The target was an OmpR/PhoB-type domain-containing protein from Actinomadura.

Target sequence: MHDPPVGAHLMISFAYLGPLEIQVHGRAERIPGRKQRQLLATLLIRNGQIVSIGEISEELWPEEPPKGAENAIQAHVSRLRRMLYDRSGSHFPLLTRDPGYQLDVPPDRVDAARFQELCNQARQRRGEGASPVLALYREALGLWRGPALQDVPCGPIRDAEAARLNRMKTLVATRVIEINLDEGYRPEEIIPVLEELISRNPLHERLYGQLMVALDRAGHPKEALEIYQELRREWRTNSAFRHRRHSSGGCIRFWGERMTNERRTD

Starting nanobody, numbered sequentially along the chain: EVKLVESGGGLVQPGGSLRLSCAASGFAIGLYSMGWYRQTPGKQRDLVADIRFGGSINYGDSVKGRFTISRDNTKNTVYLQMNSLKPEDTAVYYCAAATLLEHQFSYWGQGTQVTVSS

This is the structural model for those sequences.
């Protein structure tokens, strides 16, 4: 039995709903090396799973690995092991597991895992009224400090996880807005939030639907129709939008046909 | 559309108190993170205090224990209670807002001057 200092059991957490950080006693510490950030992020994204040397190599060098890639990975693993040990002792071992490496961190010490859990709890409590669900979603959104994995260089594993997390964040925001609209909050005060969300997610169909509902409830049904008609015009003239939205071009027509039908009673 | 209007600044003696108000219009502050920043001539804006959408509150090191941020969603207003004021607190104070998806503040008021001198 080793006799580590009292500080060796210090609580250490990992955060990547924003810049990648190690949090010791609630104080954020950045990881200074780009390759160190890439390696740690990869292992945290795949928490509890073996990540092969090949996968790590593709992540650290997406275009072309150096001739000594495996040796470089071993060196980066060694440095990361020392960094983690210096801050947490043996609680967060970075293990060699053929054909690669594994980091096994308790989920409650990873902000992305906590975010997922809070969202799961909110979904489980859907029938219990708006207030407890909103509190869970507020806490979940409160974990975010910026774009997911903001200071981690691009790579296939990092990019997929950042995209997934950003989609989850938008879904949660959509649910918060939906609950506020259902509870009879002043819809005119929700409209600017929806417009900001749309500016960041211009192809997100549900946000446009929510904006039209909010405008209608605020007494502006003609403005809601105008938004639909403007989207139709922009779809016709925007080749980049048409190329990206080819499989979903029908959804824009569907909105127009539905809005027109609802208004034909005059 | 989005508008932030600060008030409550002025001249005060060292050791005195002021309460700043930020009236928001065009949005619901309950769906935003709200903050106070200050700026002296020739320097960047420094965080004074914020209250995040998720409920966390942060203070700059130099004001911790002396300043208190609060919000009143029914009045759509954010407050900064400033106690034990020092000459170093002299600055233009700005109200700031960020949507529930943003960490970085993107909406700013015009500012209100606070001067602490004997």
């Amino acid at each position: 039995m080793h006799d580590p200092p009292v500080g060796a059991h210090l609580m250490i957490s990992f955060a990547y709903l924003g810049p990648l950080e190690i949090q010791v006693h609630g104080r954020a510490e950045r990881i200074p090396g780009r390759k160190q950030r890439q390696l740690l992020a990869t292992l945290l994204i795949r928490n509890g799973q073996i990540v092969s040397i090949g996968e790590i190599s593709e992540e650290l060098w997406p275009e072309e690995p150096p001739k000594g890639a495996e040796n470089a990975i071993q060196a980066h693993v060694s440095r990361l092991r020392r960094m983690l040990y210096d801050r947490s002792g043996s609680h967060f071992p970075l293990l060699t597991r053929d054909p690669g490496y594994q980091l096994d961190v308790p989920p409650d010490r990873v902000d992305a895992a906590r975010f997922q859990e809070l969202c799961n709890q909110a979904r489980q409590r859907r029938g219990e009224g708006a207030s407890p669900v909103l509190a869970l979603y507020r806490e979940a959104l409160g974990l975010w400090r910026g774009p997911a994995l903001q200071d981690v260089p691009c790579g296939p594993i990092r990019d997929a996880e950042a995209a997934r997390l950003n989609r989850m964040k938008t879904l949660v925001a959509t649910r918060v807005i939906e609950i506020n609209l259902d509870e009879g909050y002043r819809p005119e005060e929700i409209i600017p939030v929806l417009e900001e969300l749309i500016s960041r997610n211009p192809l997100h169909e549900r946000l446009y639907g929510q904006l039209m509902v909010a405008l209608d409830r605020a007494g502006h049904p003609k403005e809601a129709l105008e938004i639909y008609q403007e989207l139709r015009r922009e779809w016709r003239t925007n080749s980049a939008f048409r190329h990206r939205r080819h499989s979903s071009g029908g959804c824009i027509r569907f909105w127009g046909e539905r809005m027109t039908n609802e208004r034909r009673t005059d | 559309e989005v508008k932030l209007v600060e008030s409550g600044g002025g001249l005060v003696q060292p050791g005195g108190s002021l309460r700043l108000s930020c009236a928001a219009s065009g949005f619901a502050i309950g769906l935003y993170s709200m903050g106070w920043y200050r700026q002296t001539p020739g320097k960047q804006r420094d965080l004074v205090a914020d209250i995040r959408f998720g409920g966390s509150i942060n203070y700059g090191d130099s004001v911790k224990g002396r300043f208190t941020i609060s919000r009143d969603n029914t009045k759509n207003t954010v407050y900064l209670q400033m106690n034990s004021l020092k000459p170093e607190d002299t600055a233009v104070y700005y109200c700031a807002a960020a949507t529930l998806l943003e960490h970085q503040f993107s909406y700013w008021g015009q500012g209100t001057q606070v001067t602490v001198s004997s």

All structures and binding outcomes described here came from computation, and none was measured in an experiment.

The first mutant, p.Gly55Asn in the binder's CDR2, was predicted to be tolerated, and the starting design remained the reference, the best design so far. Gly55 had made no steady contact with the target, and the asparagine only grazed target Arg138. A polar side chain at the margin of an interface can stay largely in water, which may explain why this one made so little difference.

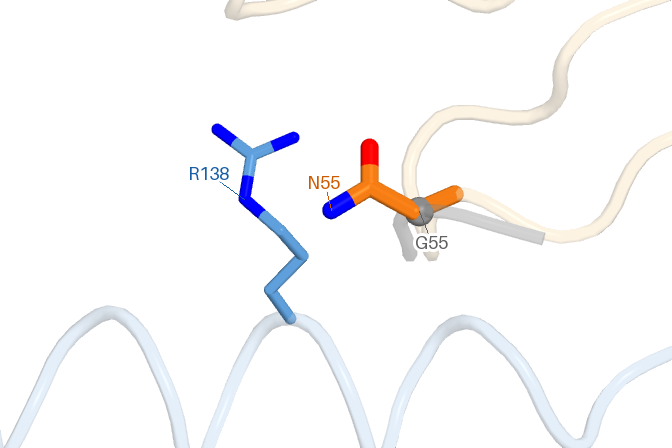
The p.Gly55Asn swap beside target Arg138, with the old residue in gray, the new one in orange and the target in blue. Only one of the repeated predictions is pictured each time, with dashes for its possible hydrogen bonds; a bond that most other predictions lack is treated as absent in the text.

In CDR3, p.Glu102Gln came out behind the reference in the prediction and was set aside. Binder Glu102 had rested against target Arg200 and formed a salt bridge with it, while also lying near the like charge of target Glu196. Glutamine kept the shape but removed the charge, and the model could not place the mutant on the target with confidence. The attraction to Arg200 probably counted for more than any repulsion from Glu196.

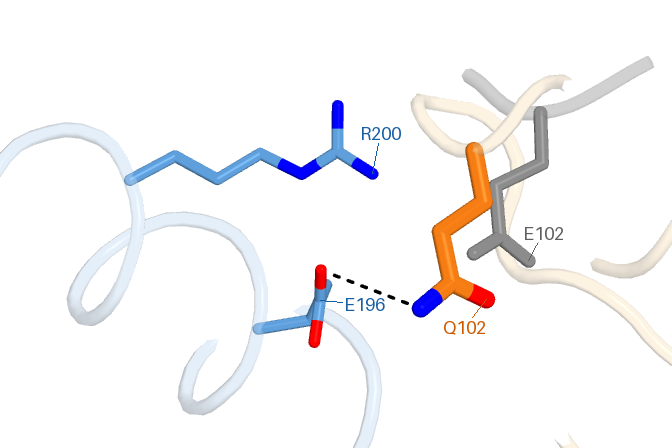
The p.Glu102Gln swap with target Glu196 and Arg200.

The CDR2 swap p.Phe53Tyr made the nanobody more likely to bind, by the model, and this mutant became the reference. Both rings lay against target Arg138 and Leu141, where an aromatic face suited the long arginine side chain and the nonpolar leucine. The backbone hydrogen bonds from binder residues 53 and 30 to Arg138 disappeared. Elsewhere, binder Leu31 gained contact with target Tyr185, and binder Glu102 shifted its packing from target Arg200 to Glu196 while keeping its salt bridge. The added hydroxyl had no evident partner, so the contacts did not readily explain the gain, though a small resettling of the binder may have contributed.

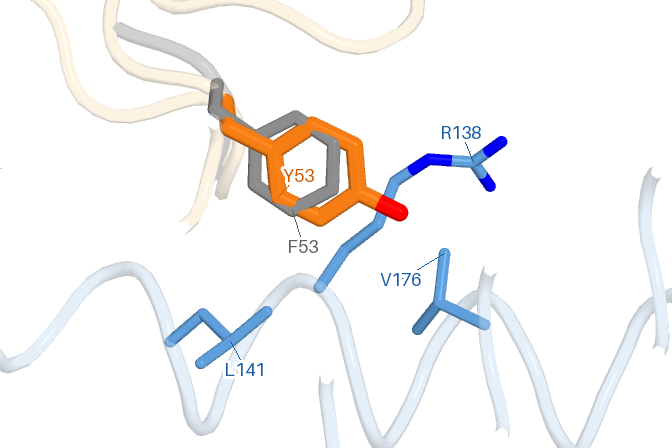
The p.Phe53Tyr swap among target Arg138, Leu141 and Val176.

With Tyr53 in place, p.Ser106His in CDR3 came out about level in the prediction and was not carried forward. The serine had only brushed target Glu196, and the larger histidine made similarly glancing contact with Glu196 and Arg200. Binder Glu102 also regained its packing against Arg200. Position 106 seemed too peripheral for the extra bulk to bury much useful surface.

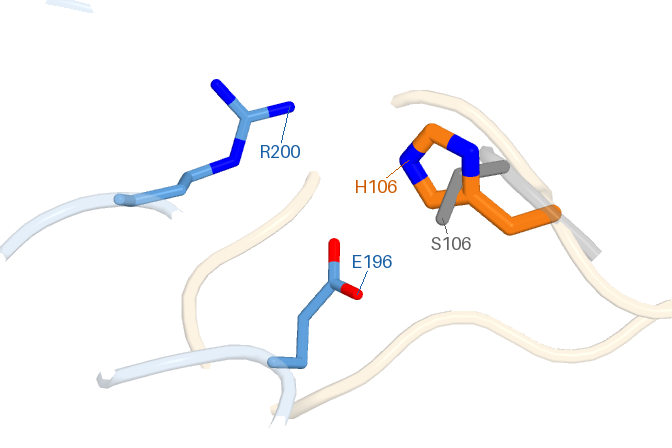
The p.Ser106His swap near target Glu196 and Arg200.

The swap p.Tyr32Val in CDR1 was predicted to be severely damaging, so the reference kept its tyrosine. That residue had packed against Val193 on a target helix, whereas the valine mutant had no reliable modelled placement. Valine is hydrophobic, but it is short and branches close to the backbone. The result suggested that this position needed the reach or breadth of the ring, which nonpolar character alone could not supply.

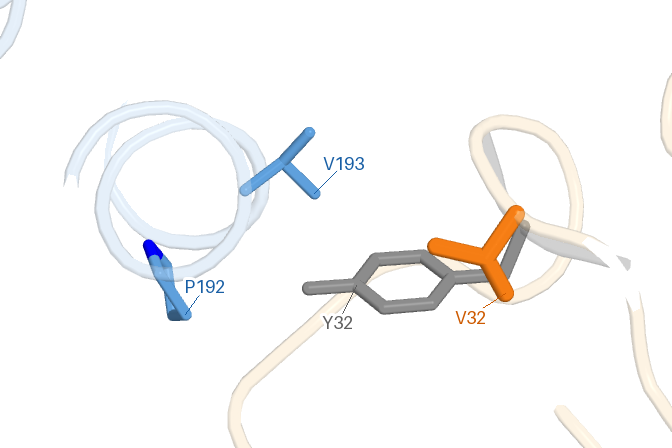
The p.Tyr32Val swap with target Pro192 and Val193.

A mutant carrying p.Glu102Asn in CDR3 was less likely to bind than the reference, by the model, and was dropped. In the reference, the glutamate leaned on target Glu196 despite their shared charge and paired with target Arg200. Asparagine is both neutral and shorter, and no dependable complex emerged from which to read its contacts. As with glutamine, loss of the salt bridge was the simplest inference.

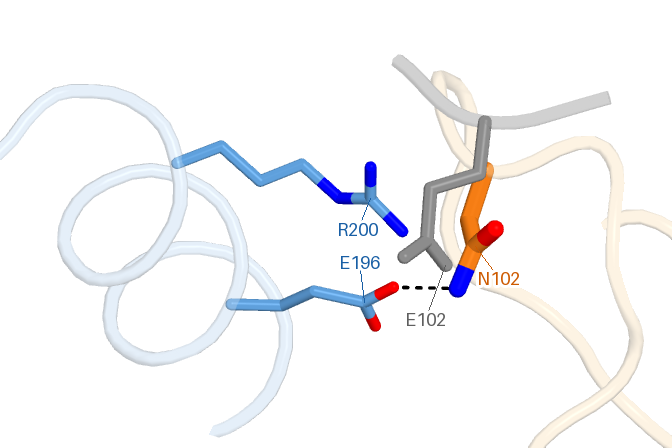
The p.Glu102Asn swap with target Glu196 and Arg200.

In CDR1, p.Leu31Tyr fell far behind in the prediction, leaving the reference unchanged. Binder Leu31 had contacted target Val193 in the starting design and target Tyr185 in the current reference. With tyrosine there, the model found no convincing way to seat the nanobody. A longer, rigid side chain with a polar tip may have fitted poorly in a space that suited leucine, although no particular clash could be established.

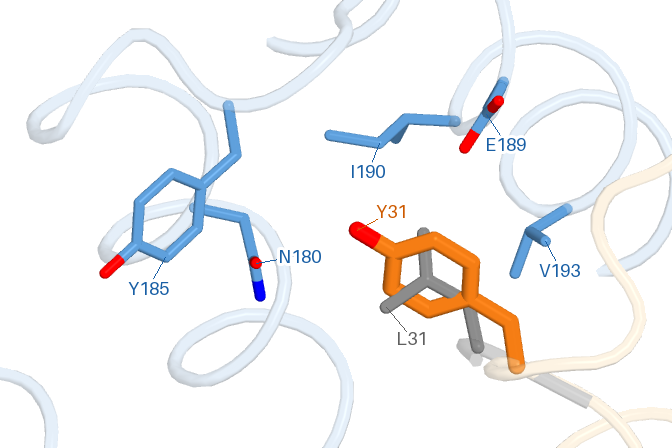
The p.Leu31Tyr swap among target Asn180, Tyr185, Glu189, Ile190 and Val193.

The CDR3 swap p.Glu102Gln, now made on the Tyr53 reference, was again predicted to be damaging and was not kept. It removed the charge that had sat close to target Glu196, but that same charge had formed the salt bridge to target Arg200. The mutant's position on the target was once more uncertain. The gain in CDR2 had apparently not made the ion pair dispensable.

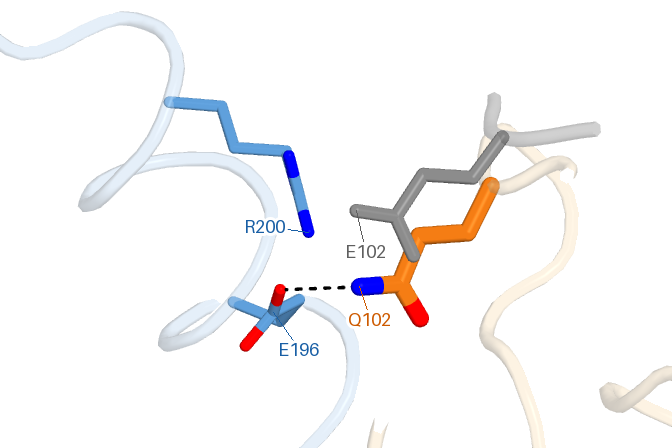
The p.Glu102Gln swap beside target Glu196 and Arg200.

At the neighbouring CDR3 position, p.Leu101Thr was predicted to be advantageous, and it joined Tyr53 in a new reference. The leucine had lain against target Lys169, Ala173 and Leu197, with a backbone hydrogen bond to Lys169. Threonine preserved these interactions apart from the contact with Ala173. Around it, binder Leu100 gained packing against target Val176, while binder Glu102 moved away from target Glu196 and settled against Arg200. The smaller, branched residue may therefore have helped by letting the loop seat its neighbours better, with less repulsion between the glutamates.

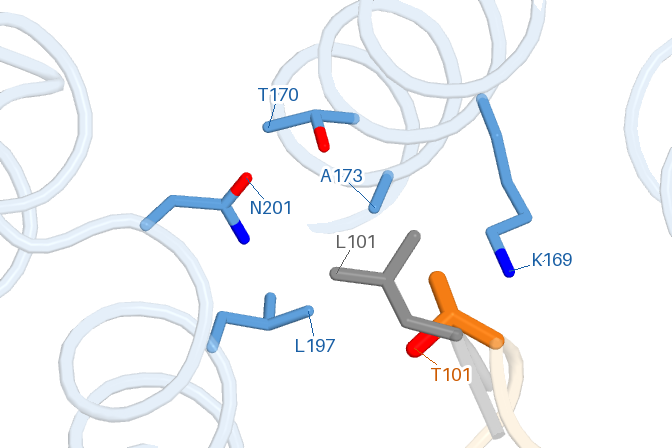
The p.Leu101Thr swap among target Lys169, Thr170, Ala173, Leu197 and Asn201.

By the model, p.Leu100Lys in CDR3 left the nanobody far less likely to bind, and the leucine was retained. Binder Leu100 had nestled against target Leu141 and Val176, a nonpolar patch formed by helical residues. The lysine mutant gave no trustworthy bound arrangement. Burying its charged amine in that patch would have meant giving up surrounding water with little in return, a plausible cause of so large a loss.

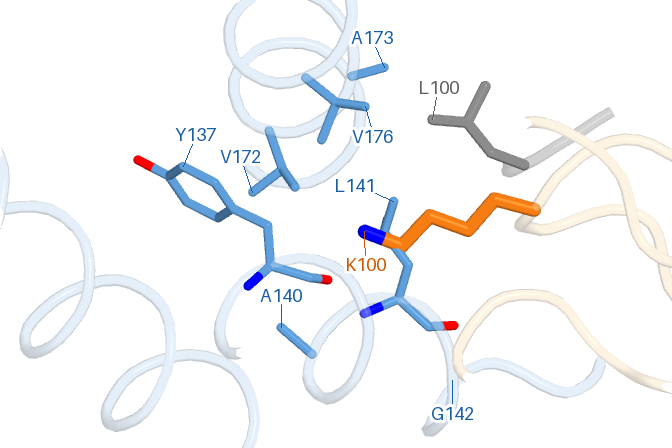
The p.Leu100Lys swap, laid onto the reference's pose, with target residues including Leu141, Val172, Ala173 and Val176.

On the reference containing Tyr53 and Thr101, p.Glu102Gln came out behind in the prediction once more and was discarded. This time the mutant's contacts could be read. Where the glutamate had packed against target Arg200 and formed a salt bridge, the glutamine lay against target Glu196 and hydrogen-bonded to it. An amide can donate a hydrogen bond to a carboxylate, so the new pairing was chemically reasonable, but it seemed an inadequate replacement for the charged one.

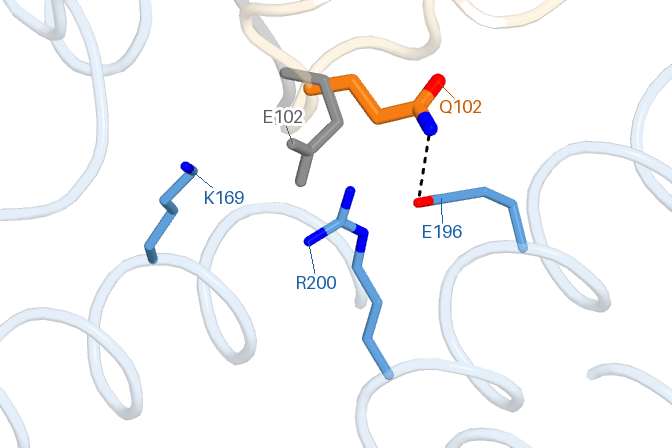
The p.Glu102Gln swap with target Lys169, Glu196 and Arg200.

The prediction for p.His103Phe in CDR3 was essentially neutral, and the reference kept its histidine. His103 had rested on Arg145 in a target loop, and phenylalanine maintained that contact while extending to target Gly146. Either flat ring appeared able to cover this surface, and the added contact brought no clear benefit.

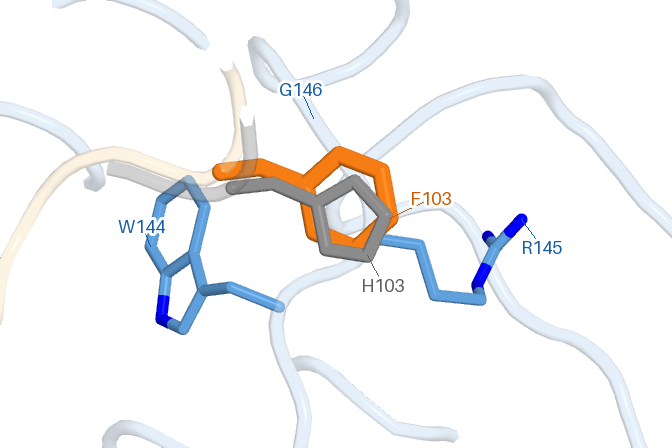
The p.His103Phe swap beside target Trp144, Arg145 and Gly146.

Back in CDR2, p.Gly54Trp came out ahead in the prediction and was carried into the reference. The glycine had only skimmed target Arg138 and Gly142, whereas tryptophan packed against both and against Leu141. Because Gly142 has no side chain, it probably left room on the helix for the broad indole ring. Further away, binder Tyr32 gained a hydrogen bond to the backbone of target Val193, and binder His103 packed against target Trp144 and hydrogen-bonded to its backbone. Binder Thr101 lost its contact with target Leu197, a cost that the new interactions apparently outweighed.

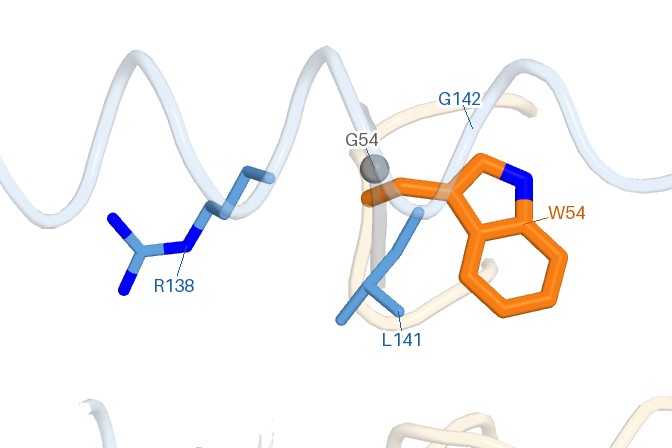
The p.Gly54Trp swap with target Arg138, Leu141 and Gly142.

Made on the Trp54 reference, p.Glu102Ser in CDR3 was predicted to be highly damaging and was rejected. The glutamate had still been lying along target Arg200 in a salt bridge, and with serine the model did not settle on a credible complex. Serine offered neither the charge nor the length of glutamate. That might explain why the loss was larger than with either amide, although those swaps had been judged against different references.

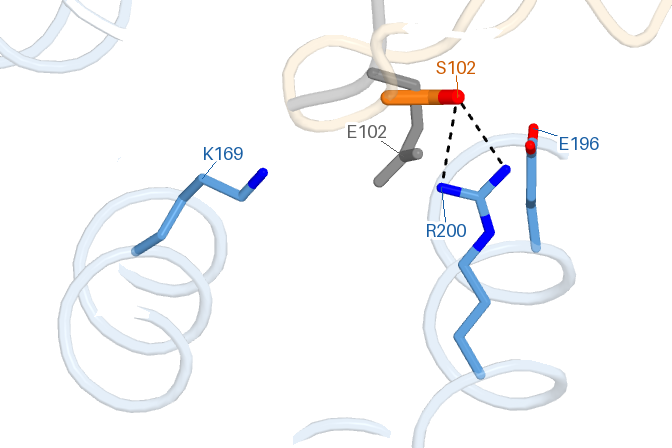
The p.Glu102Ser swap with target Lys169, Glu196 and Arg200.

The best design of the series combined p.Phe53Tyr, p.Gly54Trp and p.Leu101Thr. It came out far ahead of the starting nanobody in the prediction, and its interface was modelled with moderate confidence.

Final nanobody: EVKLVESGGGLVQPGGSLRLSCAASGFAIGLYSMGWYRQTPGKQRDLVADIRYWGSINYGDSVKGRFTISRDNTKNTVYLQMNSLKPEDTAVYYCAAATLTEHQFSYWGQGTQVTVSS

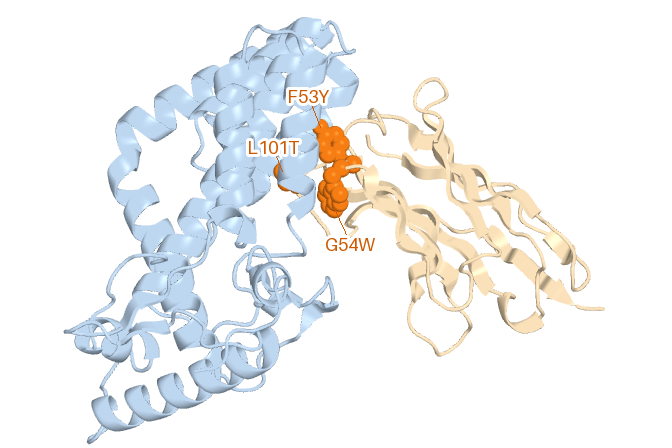
The whole final complex, with the target in pale blue, the binder in pale orange and the side chains changed by p.Phe53Tyr, p.Gly54Trp and p.Leu101Thr as orange spheres.

Taken together, the predictions favored a binder that covered this mostly helical site with aromatic and nonpolar side chains and supplied a negative charge for target Arg200. In CDR2, they favored the large rings of Tyr53 and Trp54 over the target surface formed by Arg138, Leu141 and Gly142. In CDR3, they favored nonpolar Leu100 against target Leu141 and Val176, a compact Thr101 with its backbone hydrogen-bonded to target Lys169, and Glu102 paired with Arg200. Binder position 103 accepted either ring tried against target Arg145, though that comparison preceded the histidine's hydrogen bond to target Trp144.

In CDR1, the predictions favored keeping leucine at 31 and the long aromatic Tyr32 beside target Val193. The same target helix carried further contacts whose importance no swap tested. Binder Val2 and Phe27 met target Pro192, binder Ala28 paired backbone to backbone with target Glu189, binder Thr99 lay against target Val193 and Glu196, and binder Tyr107 hydrogen-bonded to Glu196. The swaps at the peripheral binder positions 55 and 106 made little difference. The changes to avoid, by the model, were a bulky tyrosine at 31, a short valine at 32, a charged lysine at 100 and, in every background tried, a neutral replacement for Glu102.